# A minibinder against a DUF6699 domain-containing protein

The target is a DUF6699 domain-containing protein from Brassicaceae.

Target sequence: MGNTLIQPLNLSSLLDSVSWTISEPTSTANVIIDSFSASGHKDIERISLSAFFDAKKNDSFTHSMRLLTESERMELVYKNHFITLLLPIDWYGEMGPSSRSYFSETGFTCQQILQHIYEFYQENMSEEEIKAAIHTNSRQSEKLRAADSVLKDGKTVFKRIQYLGSQNGFEMLKRVSSFNCSNIYELIIKA

Starting binder sequence: NVQELIHQIMIELLKNSDDPELQKIVIKEGIERIDEKMKTADDDEKKILQFFKEFLEEIEEELEQ

Computed backbone of the complex, before any changes:
Amino acid sequence: MGNTLIQPLNLSSLLDSVSWTISEPTSTANVIIDSFSASGHKDIERISLSAFFDAKKNDSFTHSMRLLTESERMELVYKNHFITLLLPIDWYGEMGPSSRSYFSETGFTCQQILQHIYEFYQENMSEEEIKAAIHTNSRQSEKLRAADSVLKDGKTVFKRIQYLGSQNGFEMLKRVSSFNCSNIYELIIKA
Amino acid sequence: NVQELIHQIMIELLKNSDDPELQKIVIKEGIERIDEKMKTADDDEKKILQFFKEFLEEIEEELEQ
């Protein structure tokens, strides 16, 4: 009875191909079909800038991008019952990330993962997060302080996506651990 | 409340990611906290806590000593 404990603890490669702006509903998430990567060539450093620009200009270098299909959204991308996500609060990393642990009796579909991320950023910052953010001397905290001074109706509400800012592209979930059975992943965002 | 307990245990495991012996201690203490939480948990919470307890036991087994 060969029980392979090394069976993939990694996320499905589908998530590596997702292109999505986290401030938008998950229904807008796309998949990138990268024909350049499919060629298997690893000599990108030898490609001249002129050849690169020509390919990009003619769209022969670019990739098809389409919405995720329902089948792809329902694909199980992580088969464990628990996943812990480290979710950045700010773009510059001056605050440590927040973390959330999620449970699923059947594992996690692509849609579930994206939806958890979306919902986290649509939630209001906690009182502790706001206090910590106001006390940092960062560019992002200026936005919070300005919003707080404008909203003087006794409601100091600021969504995490508003604090994160306009540079909120999904890039990947990166496993965090020197420990192979870890279920902790860090969300990496891009411009 | 149950999510917070799970979160705290997972963060402690992360903080000790390069020390398997400390992770074993975190797991054993975490299981004790889970068992205590079970006494006041409703049925849905008990189900989640039981799955998480089993998850921690799998990690403990993989740490092997």

All structures and changes in binding described here are computed predictions, not experimental observations.

## Around the target's Phe82 and Ile184

Step 1 makes the change F52Y in the binder's helix 3, and predicted affinity is lower. Phe52 rests against the target's Phe82, whereas the tyrosine variant cannot be placed reliably on the target. The added hydroxyl may be hard to accommodate at this nonpolar contact. The starting design remains the baseline.

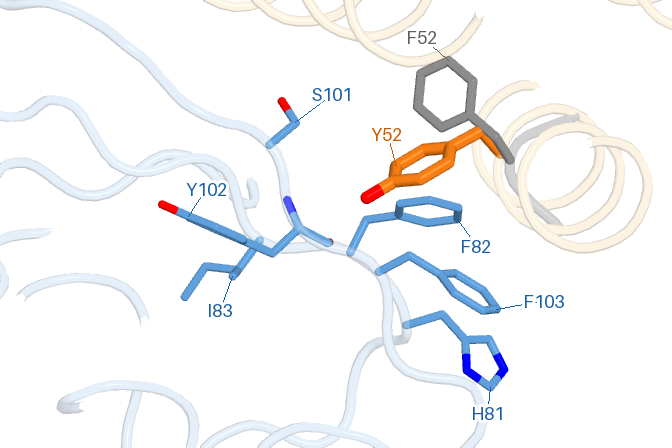
F52Y overlaid on the earlier design's pose near the target's Phe82 and Phe103, with the old side chain gray, the new one orange and target residues blue. Throughout, dashed lines are the polar contacts of just the one model drawn; only those that persist from model to model count as bonds in the text.

Step 2, L14M in helix 1, is favored by the calculation. Leu14 lies against the target's Leu86 and Ile184, and methionine keeps both partners while also reaching Thr84. A longer, more flexible hydrophobic chain seems to fit this patch well. The variant becomes the baseline.

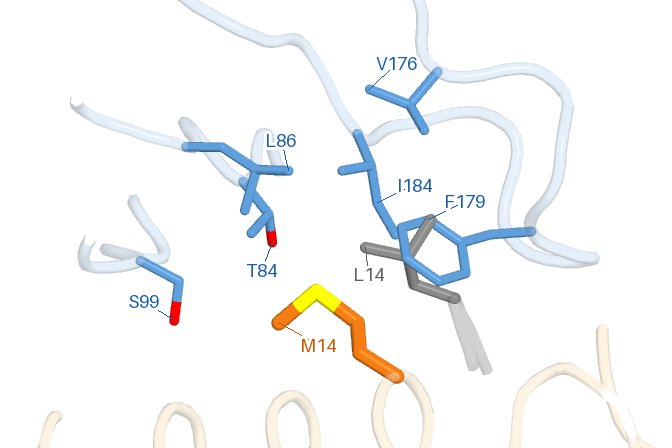
L14M beside the target's Thr84, Leu86 and Ile184.

Step 3 combines M14Y with F51S, and predicted affinity is much lower. No dependable binding mode emerges. Tyrosine puts a bulky ring where Met14 meets the target's Thr84, Leu86 and Ile184. In helix 3, serine removes the Phe51 ring that spans the target's His81, Phe82, Phe103 and Glu105. Either change could be responsible, and neither is kept.

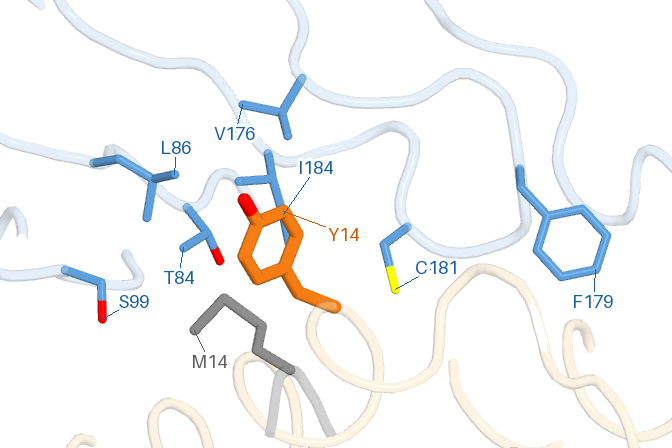
M14Y among the target's Thr84, Leu86, Val176 and Ile184.

Step 4 tests F51Q alone, which the calculation strongly disfavors. The position of the binder again becomes uncertain. Glutamine's polar amide is probably a poor substitute for a broad ring among the target's His81, Phe82 and Phe103, so Phe51 stays.

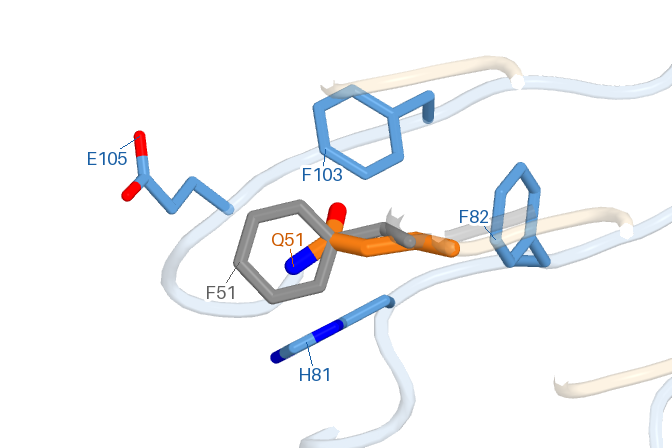
F51Q facing the target's His81, Phe82, Phe103 and Glu105.

In step 5, I48Y and F52I together give much lower predicted affinity. In the baseline, these helix 3 residues touch the target's Phe103 and Phe82, respectively, but the variant yields no trustworthy complex. Tyrosine may crowd the first contact, or isoleucine may fall short at the second. The effects cannot be separated, and both changes are dropped.

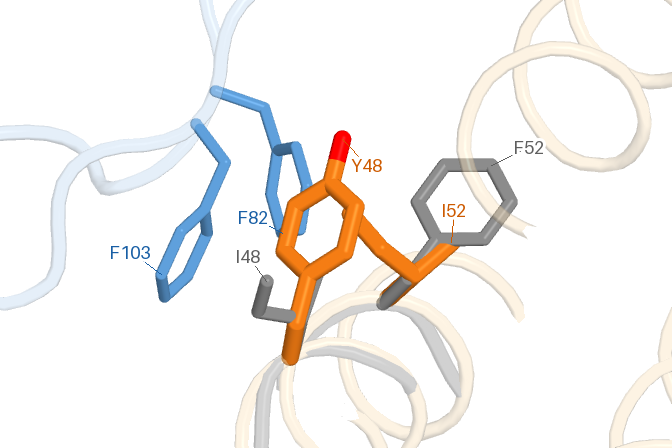
I48Y and F52I overlaid on the earlier design's pose, with the target's Phe82 and Phe103.

## Near the target's Asn183 and Ser101

Step 6 introduces F55Y in helix 3 and is disfavored by the calculation. Phe55 leans on the target's Phe82 and Asn183. Tyrosine forms a hydrogen bond to Asn183 but gives up that packing, and the binder's Met14 loses the target's Thr84. The new bond apparently does not repay the lost nonpolar contact, perhaps because water already satisfies such polar groups. The baseline keeps Phe55.

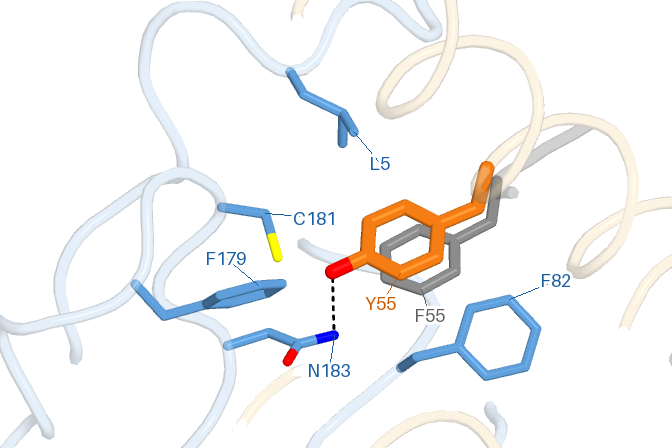
F55Y near the target's Phe82 and Asn183.

With I6R in helix 1, step 7 sends predicted affinity far lower. Ile6 only grazes the target's Phe82 and Ser101, yet the arginine variant has no well-defined placement. A light contact can still lie in a confined space, and a long, charged chain may not fit beside the target's aromatic ring. Ile6 is retained.

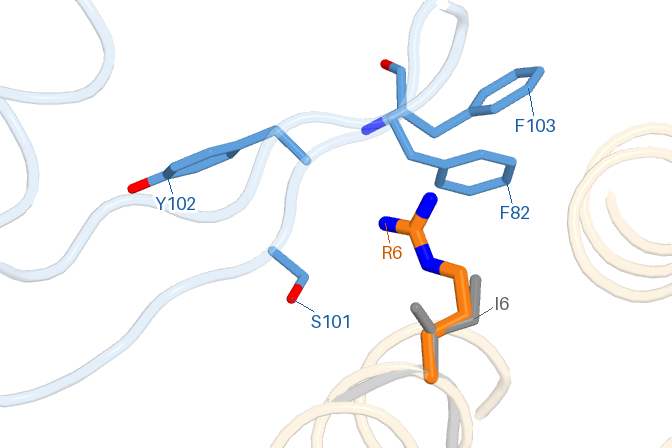
I6R overlaid on the earlier design's pose, beside the target's Phe82 and Ser101.

Step 8 pairs M14R with F55W, and the calculation disfavors the pair by a wide margin. The modelled complex is unreliable. Arginine brings charge to the target's hydrophobic Leu86 and Ile184, while tryptophan enlarges the ring facing Phe82 and Asn183. Both are plausible liabilities, though neither is isolated, and the baseline stands.

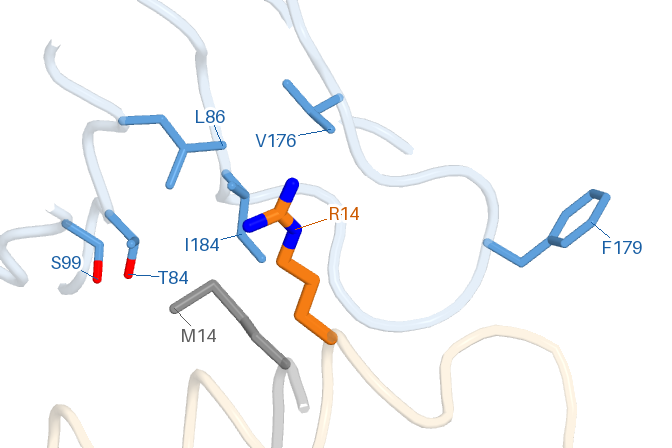
M14R near the target's Thr84, Leu86 and Ile184.

Step 9, Q23M in helix 2, leaves predicted affinity essentially unchanged. Gln23 has no persistent partner in this baseline, and methionine reaches the target's Asn180. Touching a polar loop residue probably buries too little hydrophobic surface to matter. The change is not adopted.

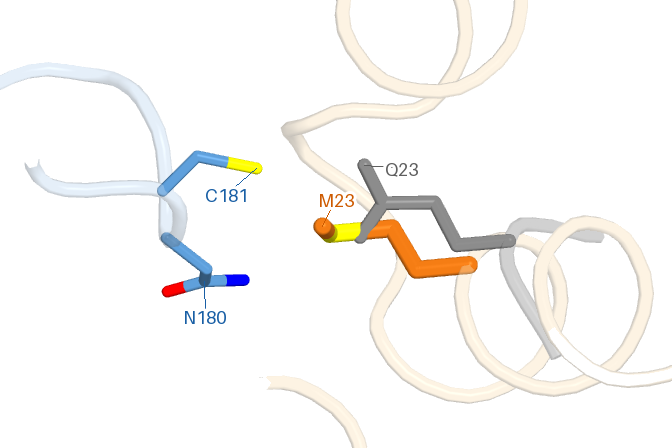
Q23M next to the target's Asn180 and Cys181.

For M10Q with F51K, in step 10, predicted affinity is lower. Met10 in helix 1 brushes the target's Thr84, Ser101 and Asn183, and glutamine forms hydrogen bonds to Thr84 and Asn183. Lys51 still lies along the target's His81, Phe82 and Phe103, but despite its positive charge it loses contact with Glu105.

Elsewhere, the binder's Ile6 settles against the target's Phe82 and its His7 bonds to Ser99, while its Met14 and Phe55 lose Thr84 and Phe82, respectively. Lysine's hydrocarbon stem may partly stand in for the ring, which could explain a milder loss than with F51Q, but M10Q clouds the comparison. Neither change is carried forward.

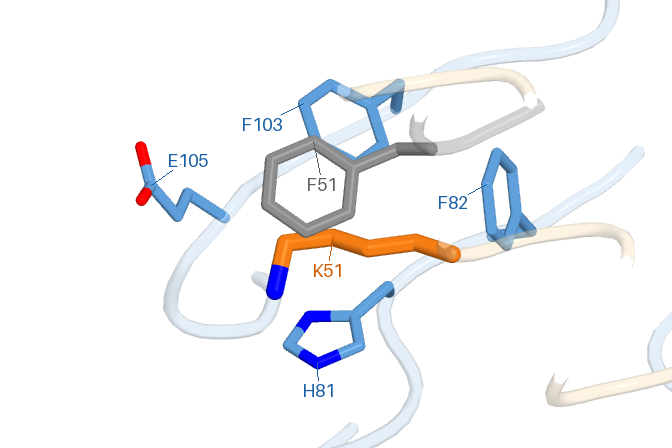
F51K with the target's His81, Phe82, Phe103 and Glu105.

## Helix 1 and the target's Ser99–Phe103 strand

Step 11 makes Q3L and E4D near the start of helix 1, and predicted affinity is higher. Gln3 skims the target's Ser101, and leucine extends this light contact to Tyr102 and Phe103. Neither Glu4 nor Asp4 has a lasting partner. The binder's Ile6 gains packing with the target's Phe82, and its His7 gains a hydrogen bond to Ser99 and contact with Arg100. Meanwhile, the binder's Met14 leaves the target's Thr84, and its Phe55 leaves Phe82.

A nonpolar residue near the target's rings may help seat the helix, although the gain cannot be assigned to either change. Both enter the baseline.

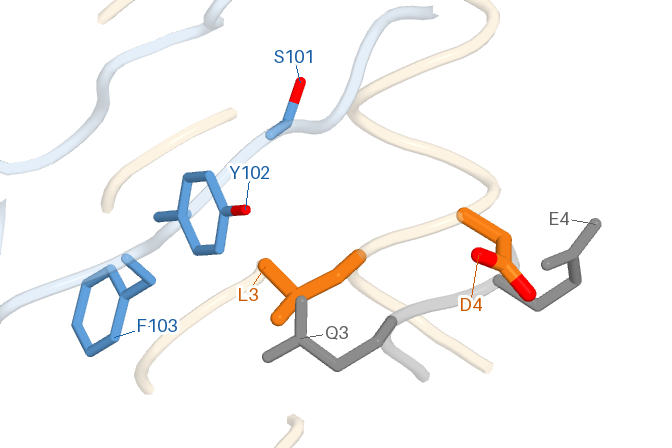
Q3L and E4D, with the target's Ser101, Tyr102 and Phe103.

Step 12, H7S, is strongly favored by the calculation. His7 donates or accepts a hydrogen bond at the target's Ser99 and lies across Ser99, Arg100 and Ser101. Serine keeps a bond to Ser99 and adds a backbone hydrogen bond with Ser101. One helical turn along, the binder's Ile11 now meets the target's Ser99. The smaller side chain likely lets the helix approach the strand more closely while preserving a polar link. Ser7 joins the baseline.

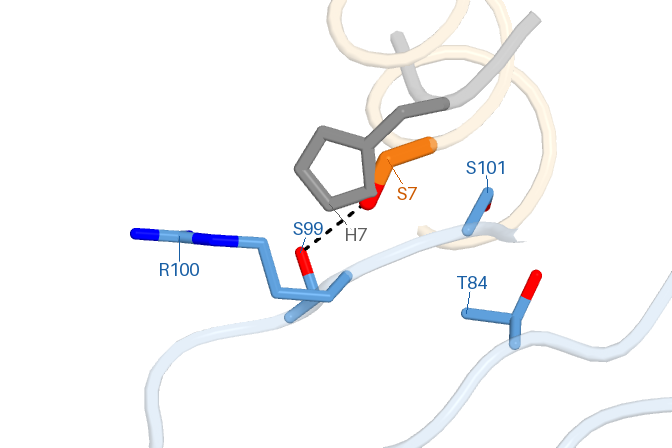
H7S beside the target's Ser99, Arg100 and Ser101.

Step 13 restores leucine with M14L, and predicted affinity is about the same. In this baseline Met14 touches the target's Val176 and Ile184, and leucine does likewise. Methionine's advantage in step 2 thus appears to depend on context, since the Thr84 contact that accompanied it is already gone. Met14 remains.

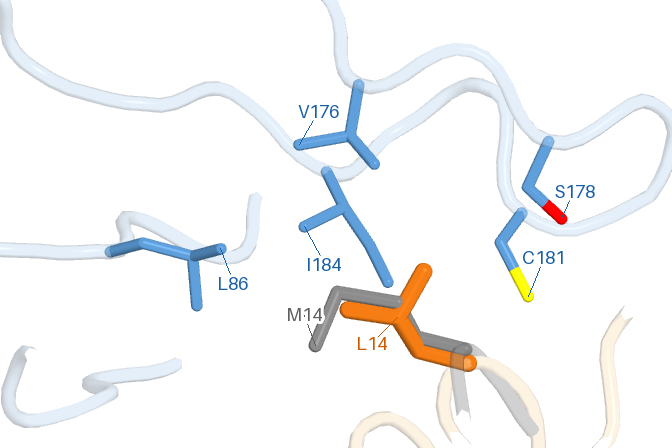
M14L against the target's Val176 and Ile184.

## The contact faces of helices 1 and 3

In step 14, predicted affinity is far lower with F52R. The binder's Phe52 sits against the target's Phe82, and with arginine the complex can no longer be modelled with confidence. Together with F52Y, this suggests that the site tolerates polar or charged groups poorly. Phe52 is kept.

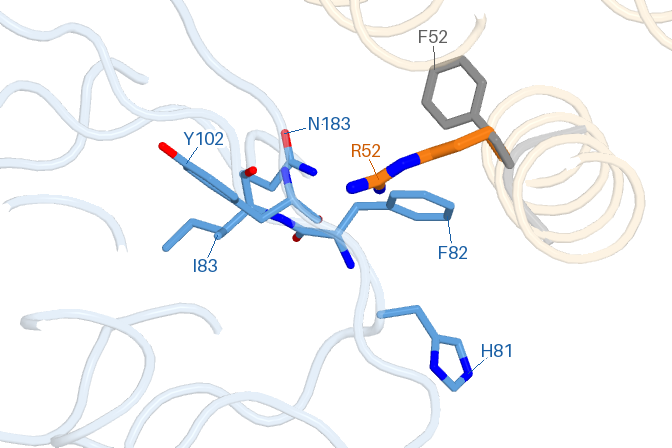
F52R overlaid on the earlier design's pose, near the target's His81 and Phe82.

The calculation heavily disfavors step 15, M10P. Proline touches the target's Ile184, as Met10 does, but the binder's Ser7 loses its hydrogen bond to the target's Ser99. Proline lacks the backbone amide hydrogen that a helix needs, so it probably distorts helix 1 and disturbs the neighboring turn. The change is discarded.

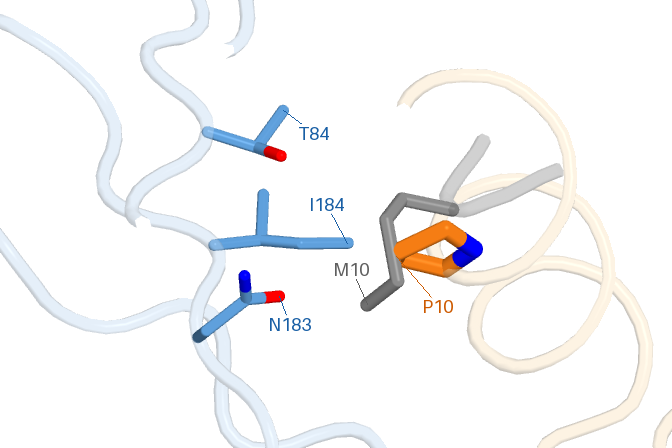
M10P near the target's Thr84, Asn183 and Ile184.

Step 16 combines L3I with S7H, giving much lower predicted affinity. Leu3 now rests on the target's Tyr102, whereas isoleucine only skims Ser101 and Phe103. His7 bonds to the target's Ser99, including its backbone, and again covers Ser99 through Ser101, but the backbone bond with Ser101 disappears. The binder's Ile11 loses the target's Ser99, and its Met14 shifts from Val176 to Thr84.

Step 12 makes the return of histidine a likely cause, though L3I may contribute. The baseline retains Leu3 and Ser7.

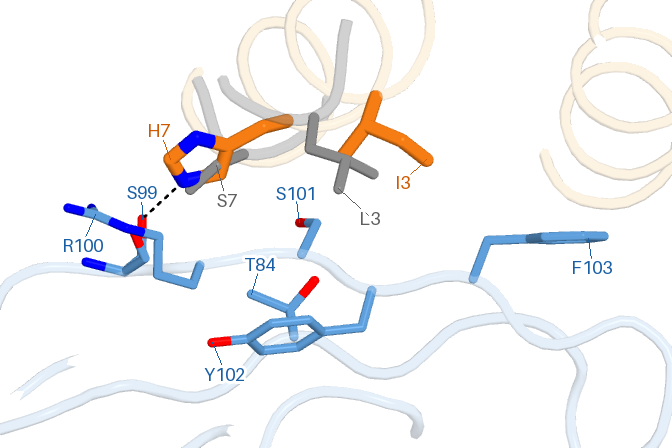
S7H and L3I along the target's strand from Ser99 to Phe103.

Step 17, I48F, is sharply disfavored by the calculation. The binder's Ile48 contacts both Phe82 and Phe103 of the target, while phenylalanine keeps only Phe103. A compact branched chain seems to suit this space better than a ring, which also fits the result of the variant containing I48Y. Ile48 stays.

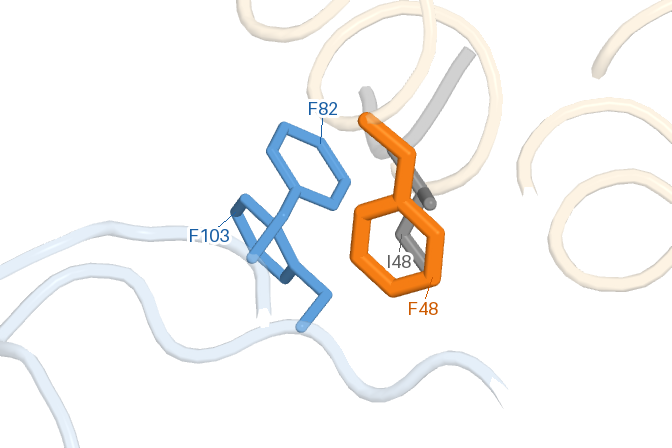
I48F with the target's Phe82 and Phe103.

## The complete interface

The best design overall is the baseline set in step 12, carrying Q3L, E4D, H7S and L14M. Its interface is modelled with confidence, and its predicted affinity is much higher than that of the starting design.

Final binder sequence: NVLDLISQIMIELMKNSDDPELQKIVIKEGIERIDEKMKTADDDEKKILQFFKEFLEEIEEELEQ

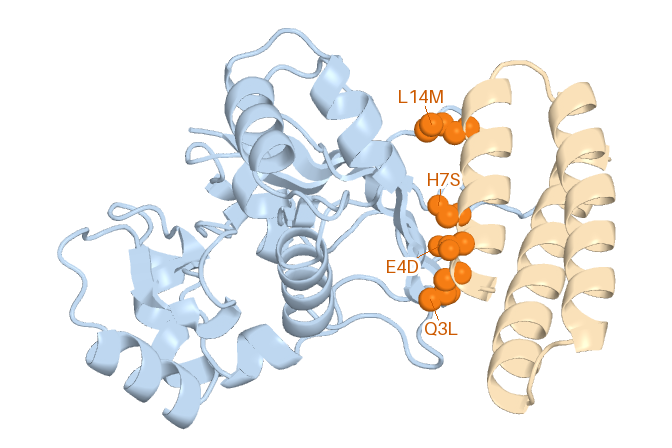
The whole final complex, with the target pale blue, the binder pale orange and the side chains that differ from the start as orange spheres.

The predictions favor a hydrophobic face on helix 3 against the target's Phe82 and Phe103, with compact isoleucine at binder position 48 and phenylalanine at 51 and 52. Phenylalanine is also preferred to tyrosine at 55, although it is not a main contact in the final model. The binder's Lys47 forms a salt bridge with the target's Glu105, but no step tests its value.

On helix 1, the predictions favor small, hydrogen-bonding serine at position 7, facing the target's Ser99 and Ser101, which gives the largest single gain. Nonpolar binder residues surround it: Leu3 at the target's Tyr102, Ile6 at Phe82, Ile11 at Ser99 and Met10 at Ile184. At position 14, either methionine or leucine suits the target's Val176 and Ile184.

The calculation argues against charge at binder positions 6 and 52, polar replacements at 51, rings at 48, histidine's bulk at 7 and proline within helix 1. Tyrosine and arginine at 14 are also suspect, though tested only in pairs. On this surface, the predictions favor close fit, and they disfavor new hydrogen bonds that come at the cost of hydrophobic packing.